Fitting a nanobody to a cupin domain

How can a binder cover a patch that is oily in some places and charged in others? This site, on a cupin domain-containing protein from Actinomycetes, mixes prolines, methionines and aromatic rings with glutamates and exposed backbone. Burying nonpolar surface generally pays, but polar groups that lose their water need new partners.

Target: MLADVEPPFIPEGASGMTVFVEWEPGHTGSPPHRHSGPCFGYVLEGAVRWELEGEPERVIKAGETFWEPGGEVIHYQNGNASSDVPAKYIVFMMCAPGQPMLTLVEEQELTERAHLRASRPTD

Starting nanobody: EVQLVESGGGTVQPGGSLRLSCEVSGTNIENYLMGWDRQAPGKQRELVATIDISGITYYADSVKGRFAISRDKDKNTVYLEMNNLKPEDTAVYYCDVLAFNARTNRAIFSWGQGTQVTVSS

The two are predicted to dock like this:
Amino acid sequence: MLADVEPPFIPEGASGMTVFVEWEPGHTGSPPHRHSGPCFGYVLEGAVRWELEGEPERVIKAGETFWEPGGEVIHYQNGNASSDVPAKYIVFMMCAPGQPMLTLVEEQELTERAHLRASRPTD
Amino acid sequence: EVQLVESGGGTVQPGGSLRLSCEVSGTNIENYLMGWDRQAPGKQRELVATIDISGITYYADSVKGRFAISRDKDKNTVYLEMNNLKPEDTAVYYCDVLAFNARTNRAIFSWGQGTQVTVSS
Repeated sequence: MLADVEPPFIPEGASGMTVFVEWEPGHTGSPPHRHSGPCFGYVLEGAVRWELEGEPERVIKAGETFWEPGGEVIHYQNGNASSDVPAKYIVFMMCAPGQPMLTLVEEQELTERAHLRASRPTD
Repeated sequence: EVQLVESGGGTVQPGGSLRLSCEVSGTNIENYLMGWDRQAPGKQRELVATIDISGITYYADSVKGRFAISRDKDKNTVYLEMNNLKPEDTAVYYCDVLAFNARTNRAIFSWGQGTQVTVSS
């Protein structure tokens, strides 16, 4: 068993999509963003920096699973944890109807919500 | 197949300005996250600016207030306006797109060939 979780919600009428993501060595990934529903994933190669609002920053290694609840939770980091090798993973996303894969968060909101981060910002 | 053609690079003195363009074919840019990365000699690639499908933007701290990302949906083109350029901005600049391939259900991060920006004192 790699994961056994209870998402706080699943969007009504959600569409499911499975995506393959690859980050070149040293790439910082997506900017802080949100998803309209839960996402589940598995790291195929390398290692991913991982930070969700309200949870400590961590590194997810090849052979490990991850998930995020979506909704109001900001996903701060998903980039490559290595400067030497690519990071590759798959993500299954349950998106609300008509919603994009992810949406960015405006800088003002990031500032207002910074107190909800469990880890201190990377200097 | 998605293709990206960057242009607008060149050599400029410190304090100068340049406008980079990225013409995209094979997908509609208004449906995807678009961005610019850069790579300086001897350094890792870094994210410079991103614009999402709703027009919300993100900038790296090193370029905030000096750079502006925009897009023209009619020309399927993404721009990076670079002002008050500094020697530290010297790099190859790459346009990227997170494109969803409906046939394979894969997100694709496509990179152009890059355009050289040189800020010389």

All structures and outcomes here are computed, and none comes from a binding experiment. Residues are numbered sequentially along each chain, without an antibody numbering scheme. Every substitution is in the binder, and each candidate is built from and compared with the reference, the best design up to that point.

What follows from combining p.Ser54Leu and p.Tyr58Trp in CDR2 with p.Leu98Met in CDR3? Ser54 has no steady target contact, Tyr58 rests on target Pro31 and Pro32, and Leu98 grazes target Met101.

Prediction: The candidate ranks better and becomes the reference, with all three substitutions. Leu54 reaches target Thr103, Trp58 lies on target Pro31, and Met98 finds no steady partner. Added nonpolar contact may help, but the credit cannot be apportioned.

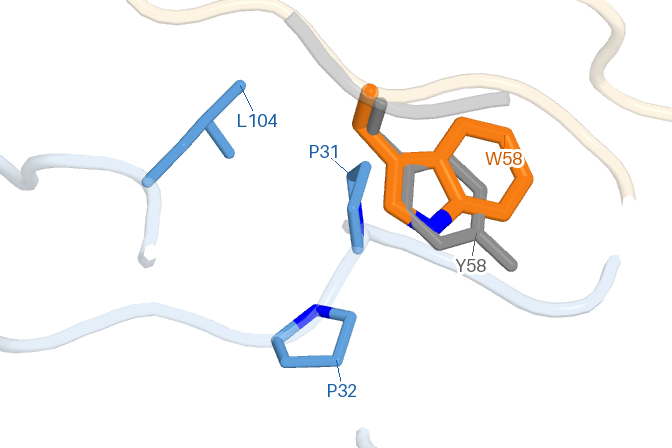
The p.Tyr58Trp site near target Pro31, Pro32 and Leu104, with the old side chain gray, the new one orange and target residues blue. Each close-up shows one of several predicted models, with close polar atoms joined by dashes; the text counts only contacts that most of the models share.

In CDR1, Leu33 sits against target Leu102 and Leu104. What does p.Leu33Asp do?

Prediction: It ranks far worse, and no reliable binding pose emerges. Pressing a carboxylate against two leucines probably costs hydration while giving up hydrophobic contact.

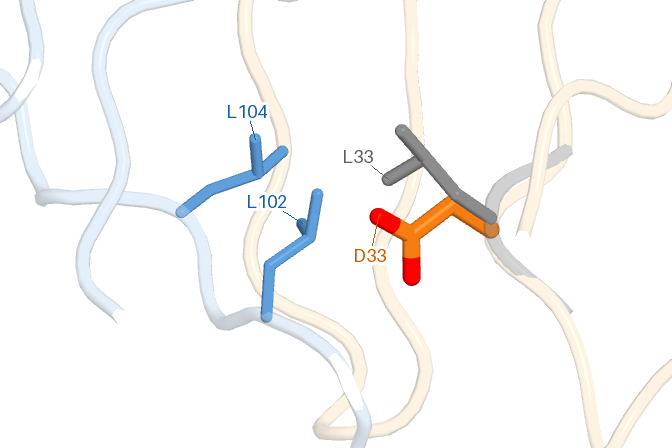
The p.Leu33Asp variant overlaid on the reference pose, beside target Leu102 and Leu104.

Suppose p.Leu33Asp comes with p.Trp58Tyr and p.Ile108Leu. Leu33 touches the same two leucines, Trp58 covers target Pro31, and Ile108 in CDR3 has no steady contact. How does the trio fare?

Prediction: This candidate ranks far worse and has no convincing pose. Asp33 did as much alone, so little can be learned about its companions.

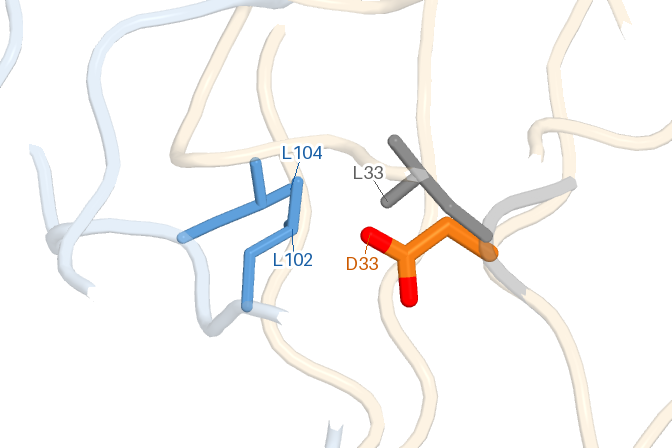
The p.Leu33Asp site in the triple variant, overlaid on the reference pose near target Leu102 and Leu104.

Thr50, in CDR2, contacts target Pro31 and Leu104. What is the effect of p.Thr50Pro?

Prediction: The substitution is predicted to destabilize the complex. Pro50 keeps both contacts, but binder Asp61 now lies near the like charge of target Glu107. That repulsion may contribute, as may proline's restricted backbone and missing amide hydrogen.

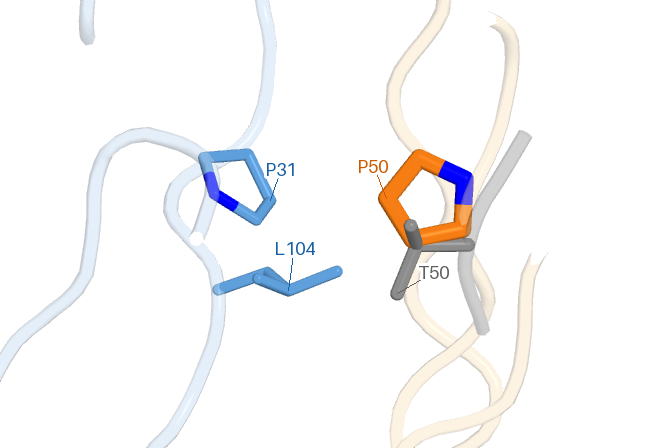
The p.Thr50Pro site with target Pro31 and Leu104.

The CDR3 residue Phe100 leans on target Val19 and Met101. What happens with p.Phe100Lys?

Prediction: The candidate ranks worse. Lys100 makes no steady contact, the pose shifts, and binder Arg45 loses its salt bridge to target Glu24. A charged side chain seems a poor match for this nonpolar patch.

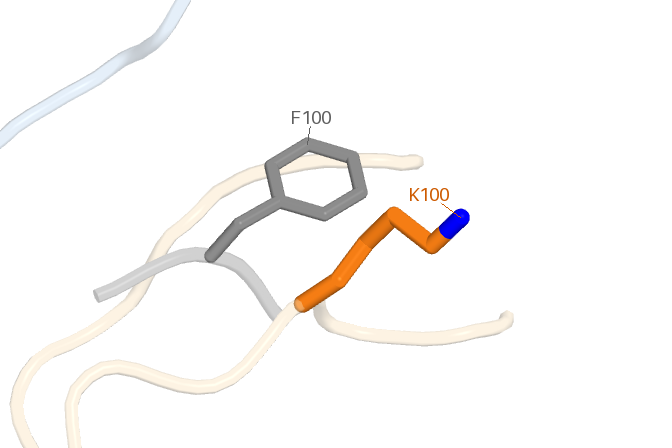
The p.Phe100Lys site, with the old binder overlaid on the new pose and no target residue near enough to draw.

Farther along CDR3, Phe109 meets target Trp23. How does p.Phe109Ile compare?

Prediction: It ranks far worse, with no dependable pose. Isoleucine is also hydrophobic, so shape is the likely issue: it is shorter and branches next to the backbone.

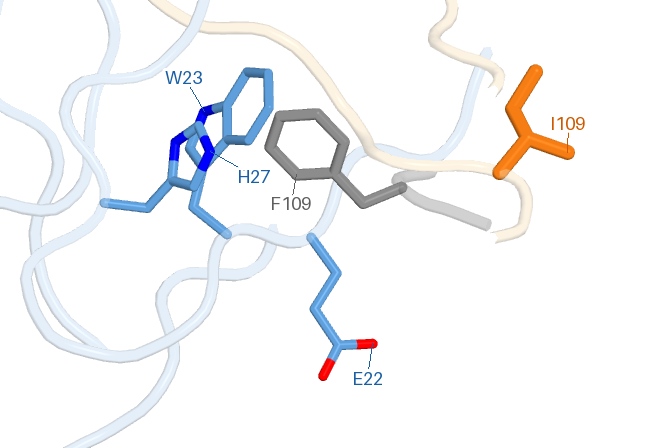
The p.Phe109Ile variant overlaid on the reference pose, near target Glu22, Trp23 and His27.

What if p.Asp52Met, p.Phe100Ile and p.Phe109Leu are made together? Asp52, in CDR2, touches target Leu104 and hydrogen-bonds to its backbone. Phe100 contacts target Val19 and Met101, and Phe109 contacts target Trp23.

Prediction: The combination ranks far worse and yields no trustworthy pose. It removes a hydrogen bond and two aromatic rings at once, so this result cannot single out a cause.

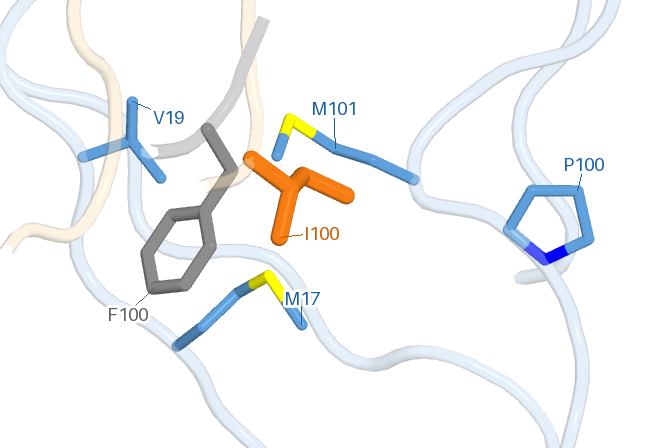
The p.Phe100Ile site overlaid on the reference pose, with target Met17, Val19, Pro100 and Met101.

How does p.Asp52Met fare alone, replacing the side chain that hydrogen-bonds to target Leu104?

Prediction: It too ranks far worse, without a credible pose, and would be enough to account for the preceding result. Methionine suits a leucine neighbor in principle, but probably cannot replace the bond to the backbone.

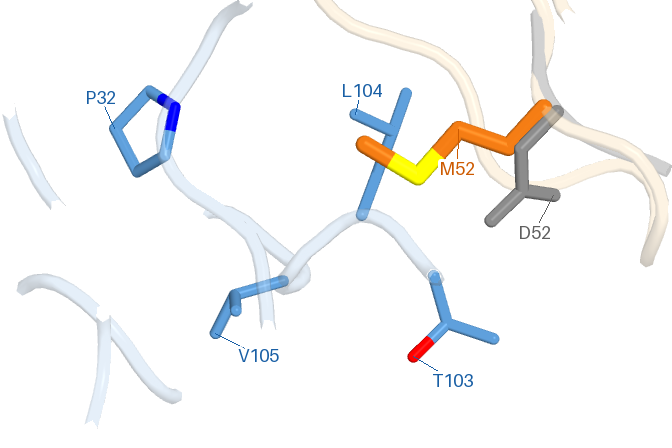
The p.Asp52Met variant overlaid on the reference pose, near target Pro32, Thr103, Leu104 and Val105.

Histidine can donate and accept hydrogen bonds. What does p.Asp52His do where aspartate meets the backbone of target Leu104?

Prediction: The substitution is predicted to destabilize the complex greatly, and the pose is uncertain. The bulkier ring may be unable to put an acceptor in the same place.

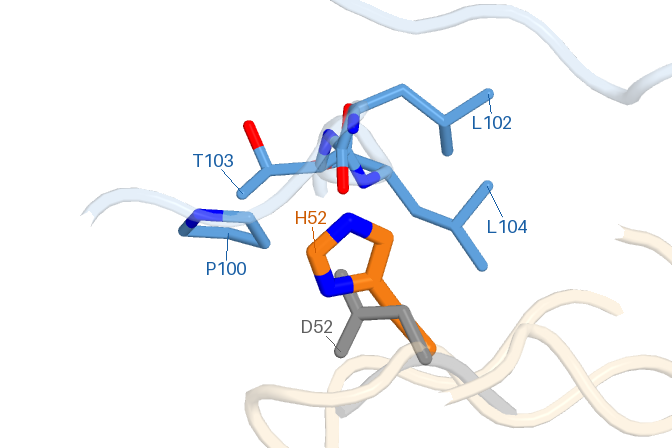
The p.Asp52His variant overlaid on the reference pose, near target Pro100, Leu102, Thr103 and Leu104.

Return to Phe109 and its contact with target Trp23. What comes of p.Phe109Met?

Prediction: The ranking is essentially unchanged, and the reference keeps phenylalanine. Met109 touches target Trp23 and His27, while binder Met98 also reaches Trp23. A long, flexible side chain can apparently stand in for the ring where isoleucine cannot.

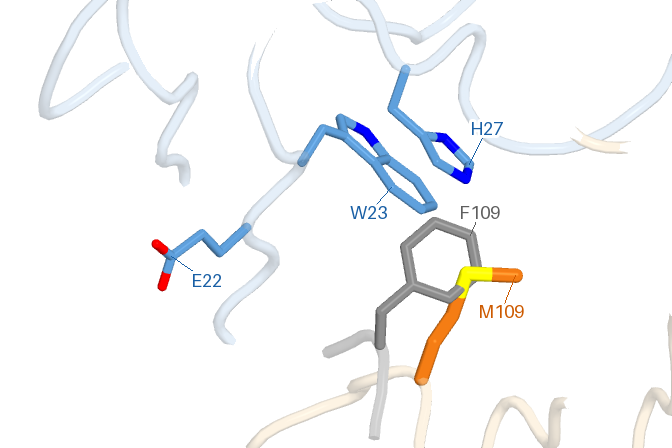
The p.Phe109Met site with target Glu22, Trp23 and His27.

The substitution p.Asp52Glu keeps the charge and adds one methylene to the residue bonded to target Leu104. How does it rank?

Prediction: Far worse, and again no pose can be relied on. Charge alone is evidently insufficient. Taken together, the three replacements suggest that aspartate's short reach is what places an acceptor against this backbone.

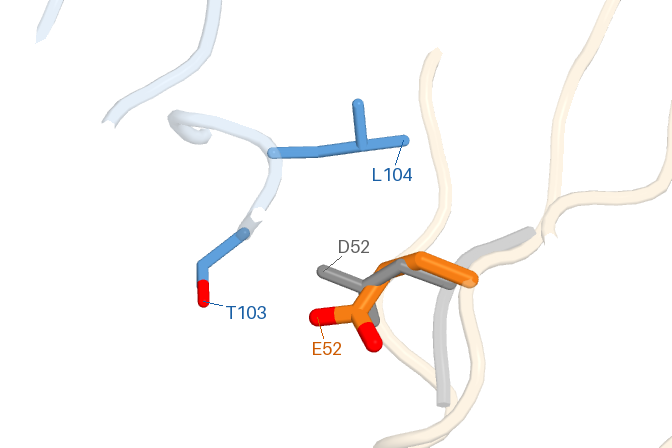
The p.Asp52Glu site with target Thr103 and Leu104.

With p.Phe109Tyr, the ring lying against target Trp23 acquires a hydroxyl. What is the result?

Prediction: The candidate ranks far better and is the new reference. Tyr109 contacts target Trp23 and His27. Elsewhere, binder Tyr32 gains target Pro100 and Met101, and binder Leu54 gains target Pro100. Met109 also reached His27 without benefit, so the gain may reflect an aromatic ring with a polar tip seating the whole binder more snugly.

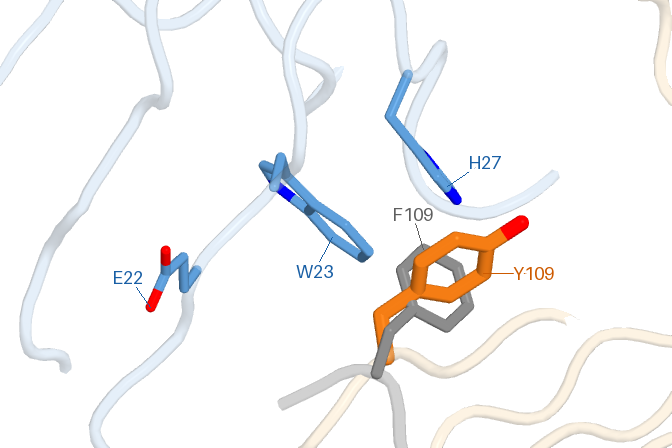
The p.Phe109Tyr site with target Glu22, Trp23 and His27.

Leu54 now rests on target Pro100 and Thr103. What does its isomer do, in p.Leu54Ile?

Prediction: The two rank about equally, and leucine stays. Ile54 keeps only target Thr103, while binder Trp111 picks up target Glu24. This position seems tolerant of either branching pattern.

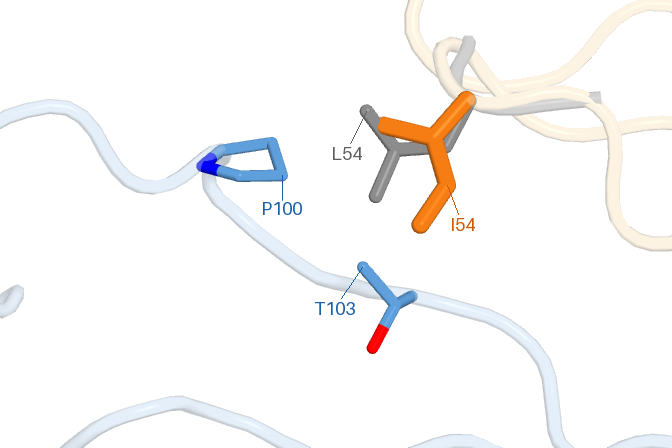
The p.Leu54Ile site with target Pro100 and Thr103.

Asn31, in the binder's CDR1, has no steady contact with the target. What follows from p.Asn31Pro?

Prediction: The substitution is predicted to stabilize the complex and is carried into the reference. The proline makes no steady contact either, though binder Ser110 gains target Glu24 and binder Trp111 gains target Thr28. Local contacts do not explain the result; a stiffer CDR1 is one possibility.

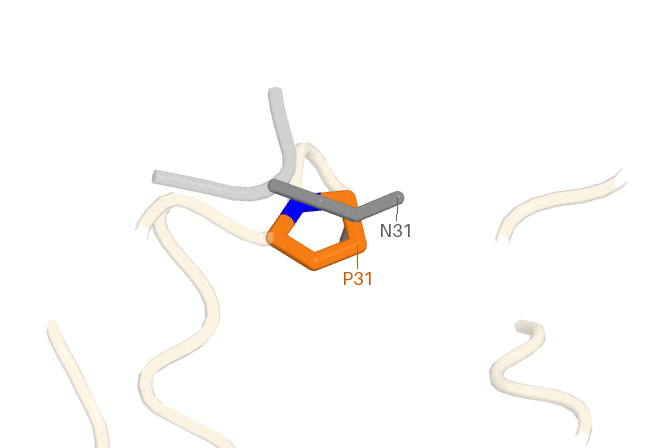
The p.Asn31Pro site, with no target residue near enough to draw.

Ile108 only brushes target Glu22. How does p.Ile108Thr fare?

Prediction: It ranks worse. Thr108 has no steady contact. Binder Tyr32 trades target Pro100 for Leu102, and despite other new packing, two hydrogen bonds disappear: binder Asp37 to target Thr28, and binder Asp96 to target His27. Isoleucine may help by supporting the shape of CDR3.

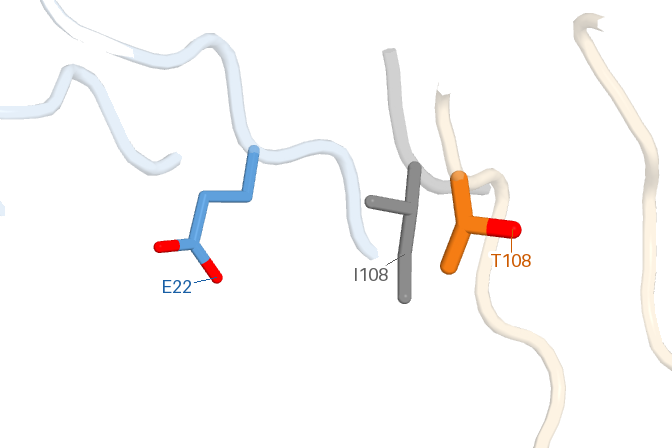
The p.Ile108Thr site with target Glu22.

What happens when p.Thr50Ser removes a methyl group from the residue touching target Pro31 and Leu104?

Prediction: The ranking hardly moves, and threonine is retained. Ser50 holds target Pro31 but loses Leu104. Among other rearrangements, binder Ser110 gains a hydrogen bond to target Glu24 as binder Asp96 loses its bond to target His27. The methyl appears dispensable.

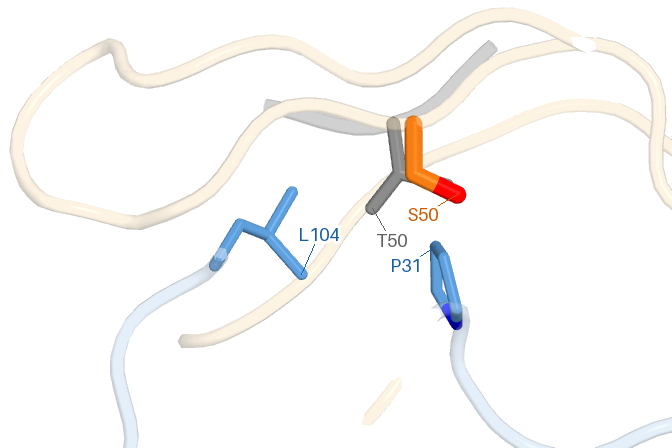
The p.Thr50Ser site with target Pro31 and Leu104.

Ala107, in CDR3, forms backbone-to-backbone hydrogen bonds with target Phe20 and Glu22. What does p.Ala107Leu bring?

Prediction: A worse ranking. Leu107 packs against target Val19, Val21 and Met101, but of the two backbone bonds only that to Phe20 survives. Binder Tyr109 loses target Val21, and binder Asp37 and Asp96 lose their bonds to target Thr28 and His27. The extra bulk probably pries CDR3 away from the target strand.

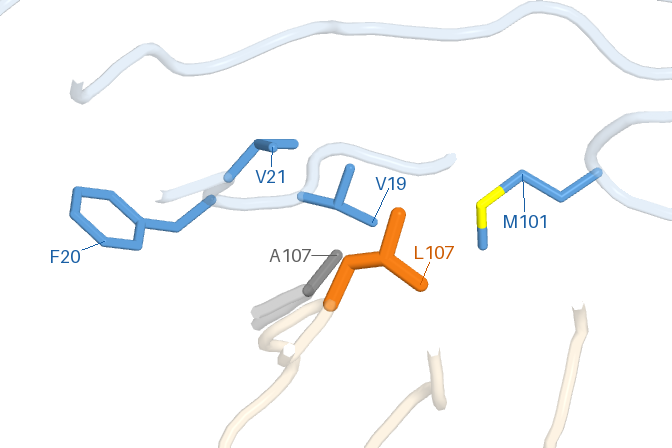
The p.Ala107Leu site with target Val19, Phe20, Val21 and Met101.

Phe100 now covers target Met17, Val19 and Met101. What is the effect of a different ring, through p.Phe100His?

Prediction: This candidate ranks far worse. His100 retains only target Met17. Binder Asp37 loses its bond to target Thr28, and binder Leu54 and Trp58 lose target Pro100 and Pro32, respectively. As with lysine, polarity seems ill suited to this patch.

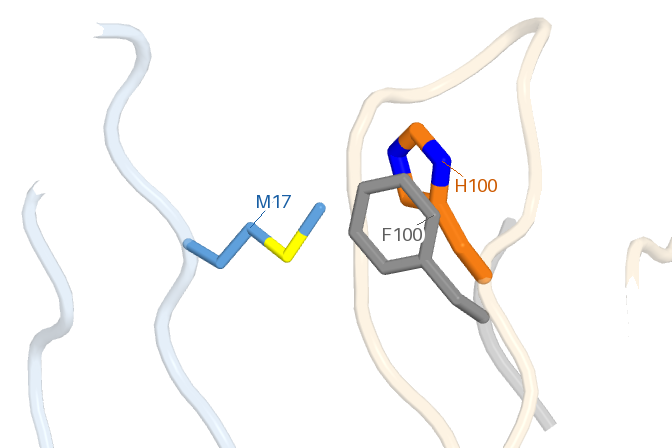
The p.Phe100His site near target Met17, with the old binder overlaid on the new pose.

The best design overall carries p.Asn31Pro, p.Ser54Leu, p.Tyr58Trp, p.Leu98Met and p.Phe109Tyr. It ranks far better than the starting nanobody, and its interface is predicted with confidence.

Final nanobody: EVQLVESGGGTVQPGGSLRLSCEVSGTNIEPYLMGWDRQAPGKQRELVATIDILGITWYADSVKGRFAISRDKDKNTVYLEMNNLKPEDTAVYYCDVMAFNARTNRAIYSWGQGTQVTVSS

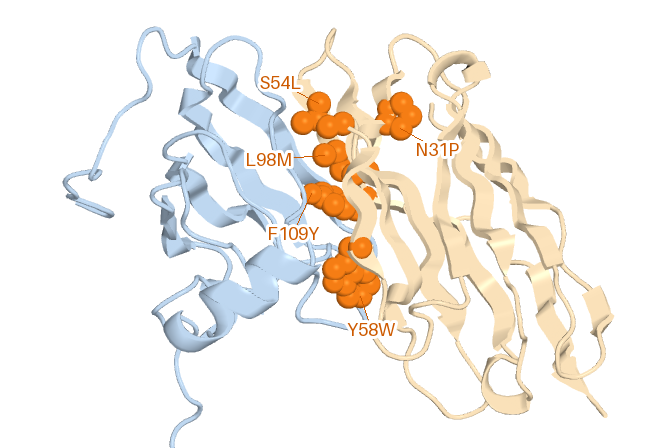
The whole final complex, with the target pale blue, the binder pale orange and side chains that differ from the start as orange spheres.

What does this target want from a binder? Along its strand, the predictions favor a CDR3 that pairs backbone to backbone, through binder Asn105, Ala107 and Tyr109, with target Phe20, Glu22 and Glu24. Position 107 does better small, and position 108 better as isoleucine than threonine. Tyrosine is the preferred side chain at 109, against target Val21, Trp23 and His27, and phenylalanine at 100, over target Met17, Val19 and Met101.

At the target loop around Leu104, the predictions favor hydrophobic Leu33 and the short carboxylate of Asp52 on the binder, with threonine or serine at 50 and leucine or isoleucine at 54. Binder Trp58 covers target Pro31 and Pro32, though its benefit was never isolated, and proline at binder position 31 appears to help indirectly.

The predictions argue against a carboxylate at binder position 33, polar or charged side chains at 100, longer or bulkier replacements for Asp52, proline at 50, isoleucine at 109, and extra bulk at 107 that buys packing at the cost of hydrogen bonds.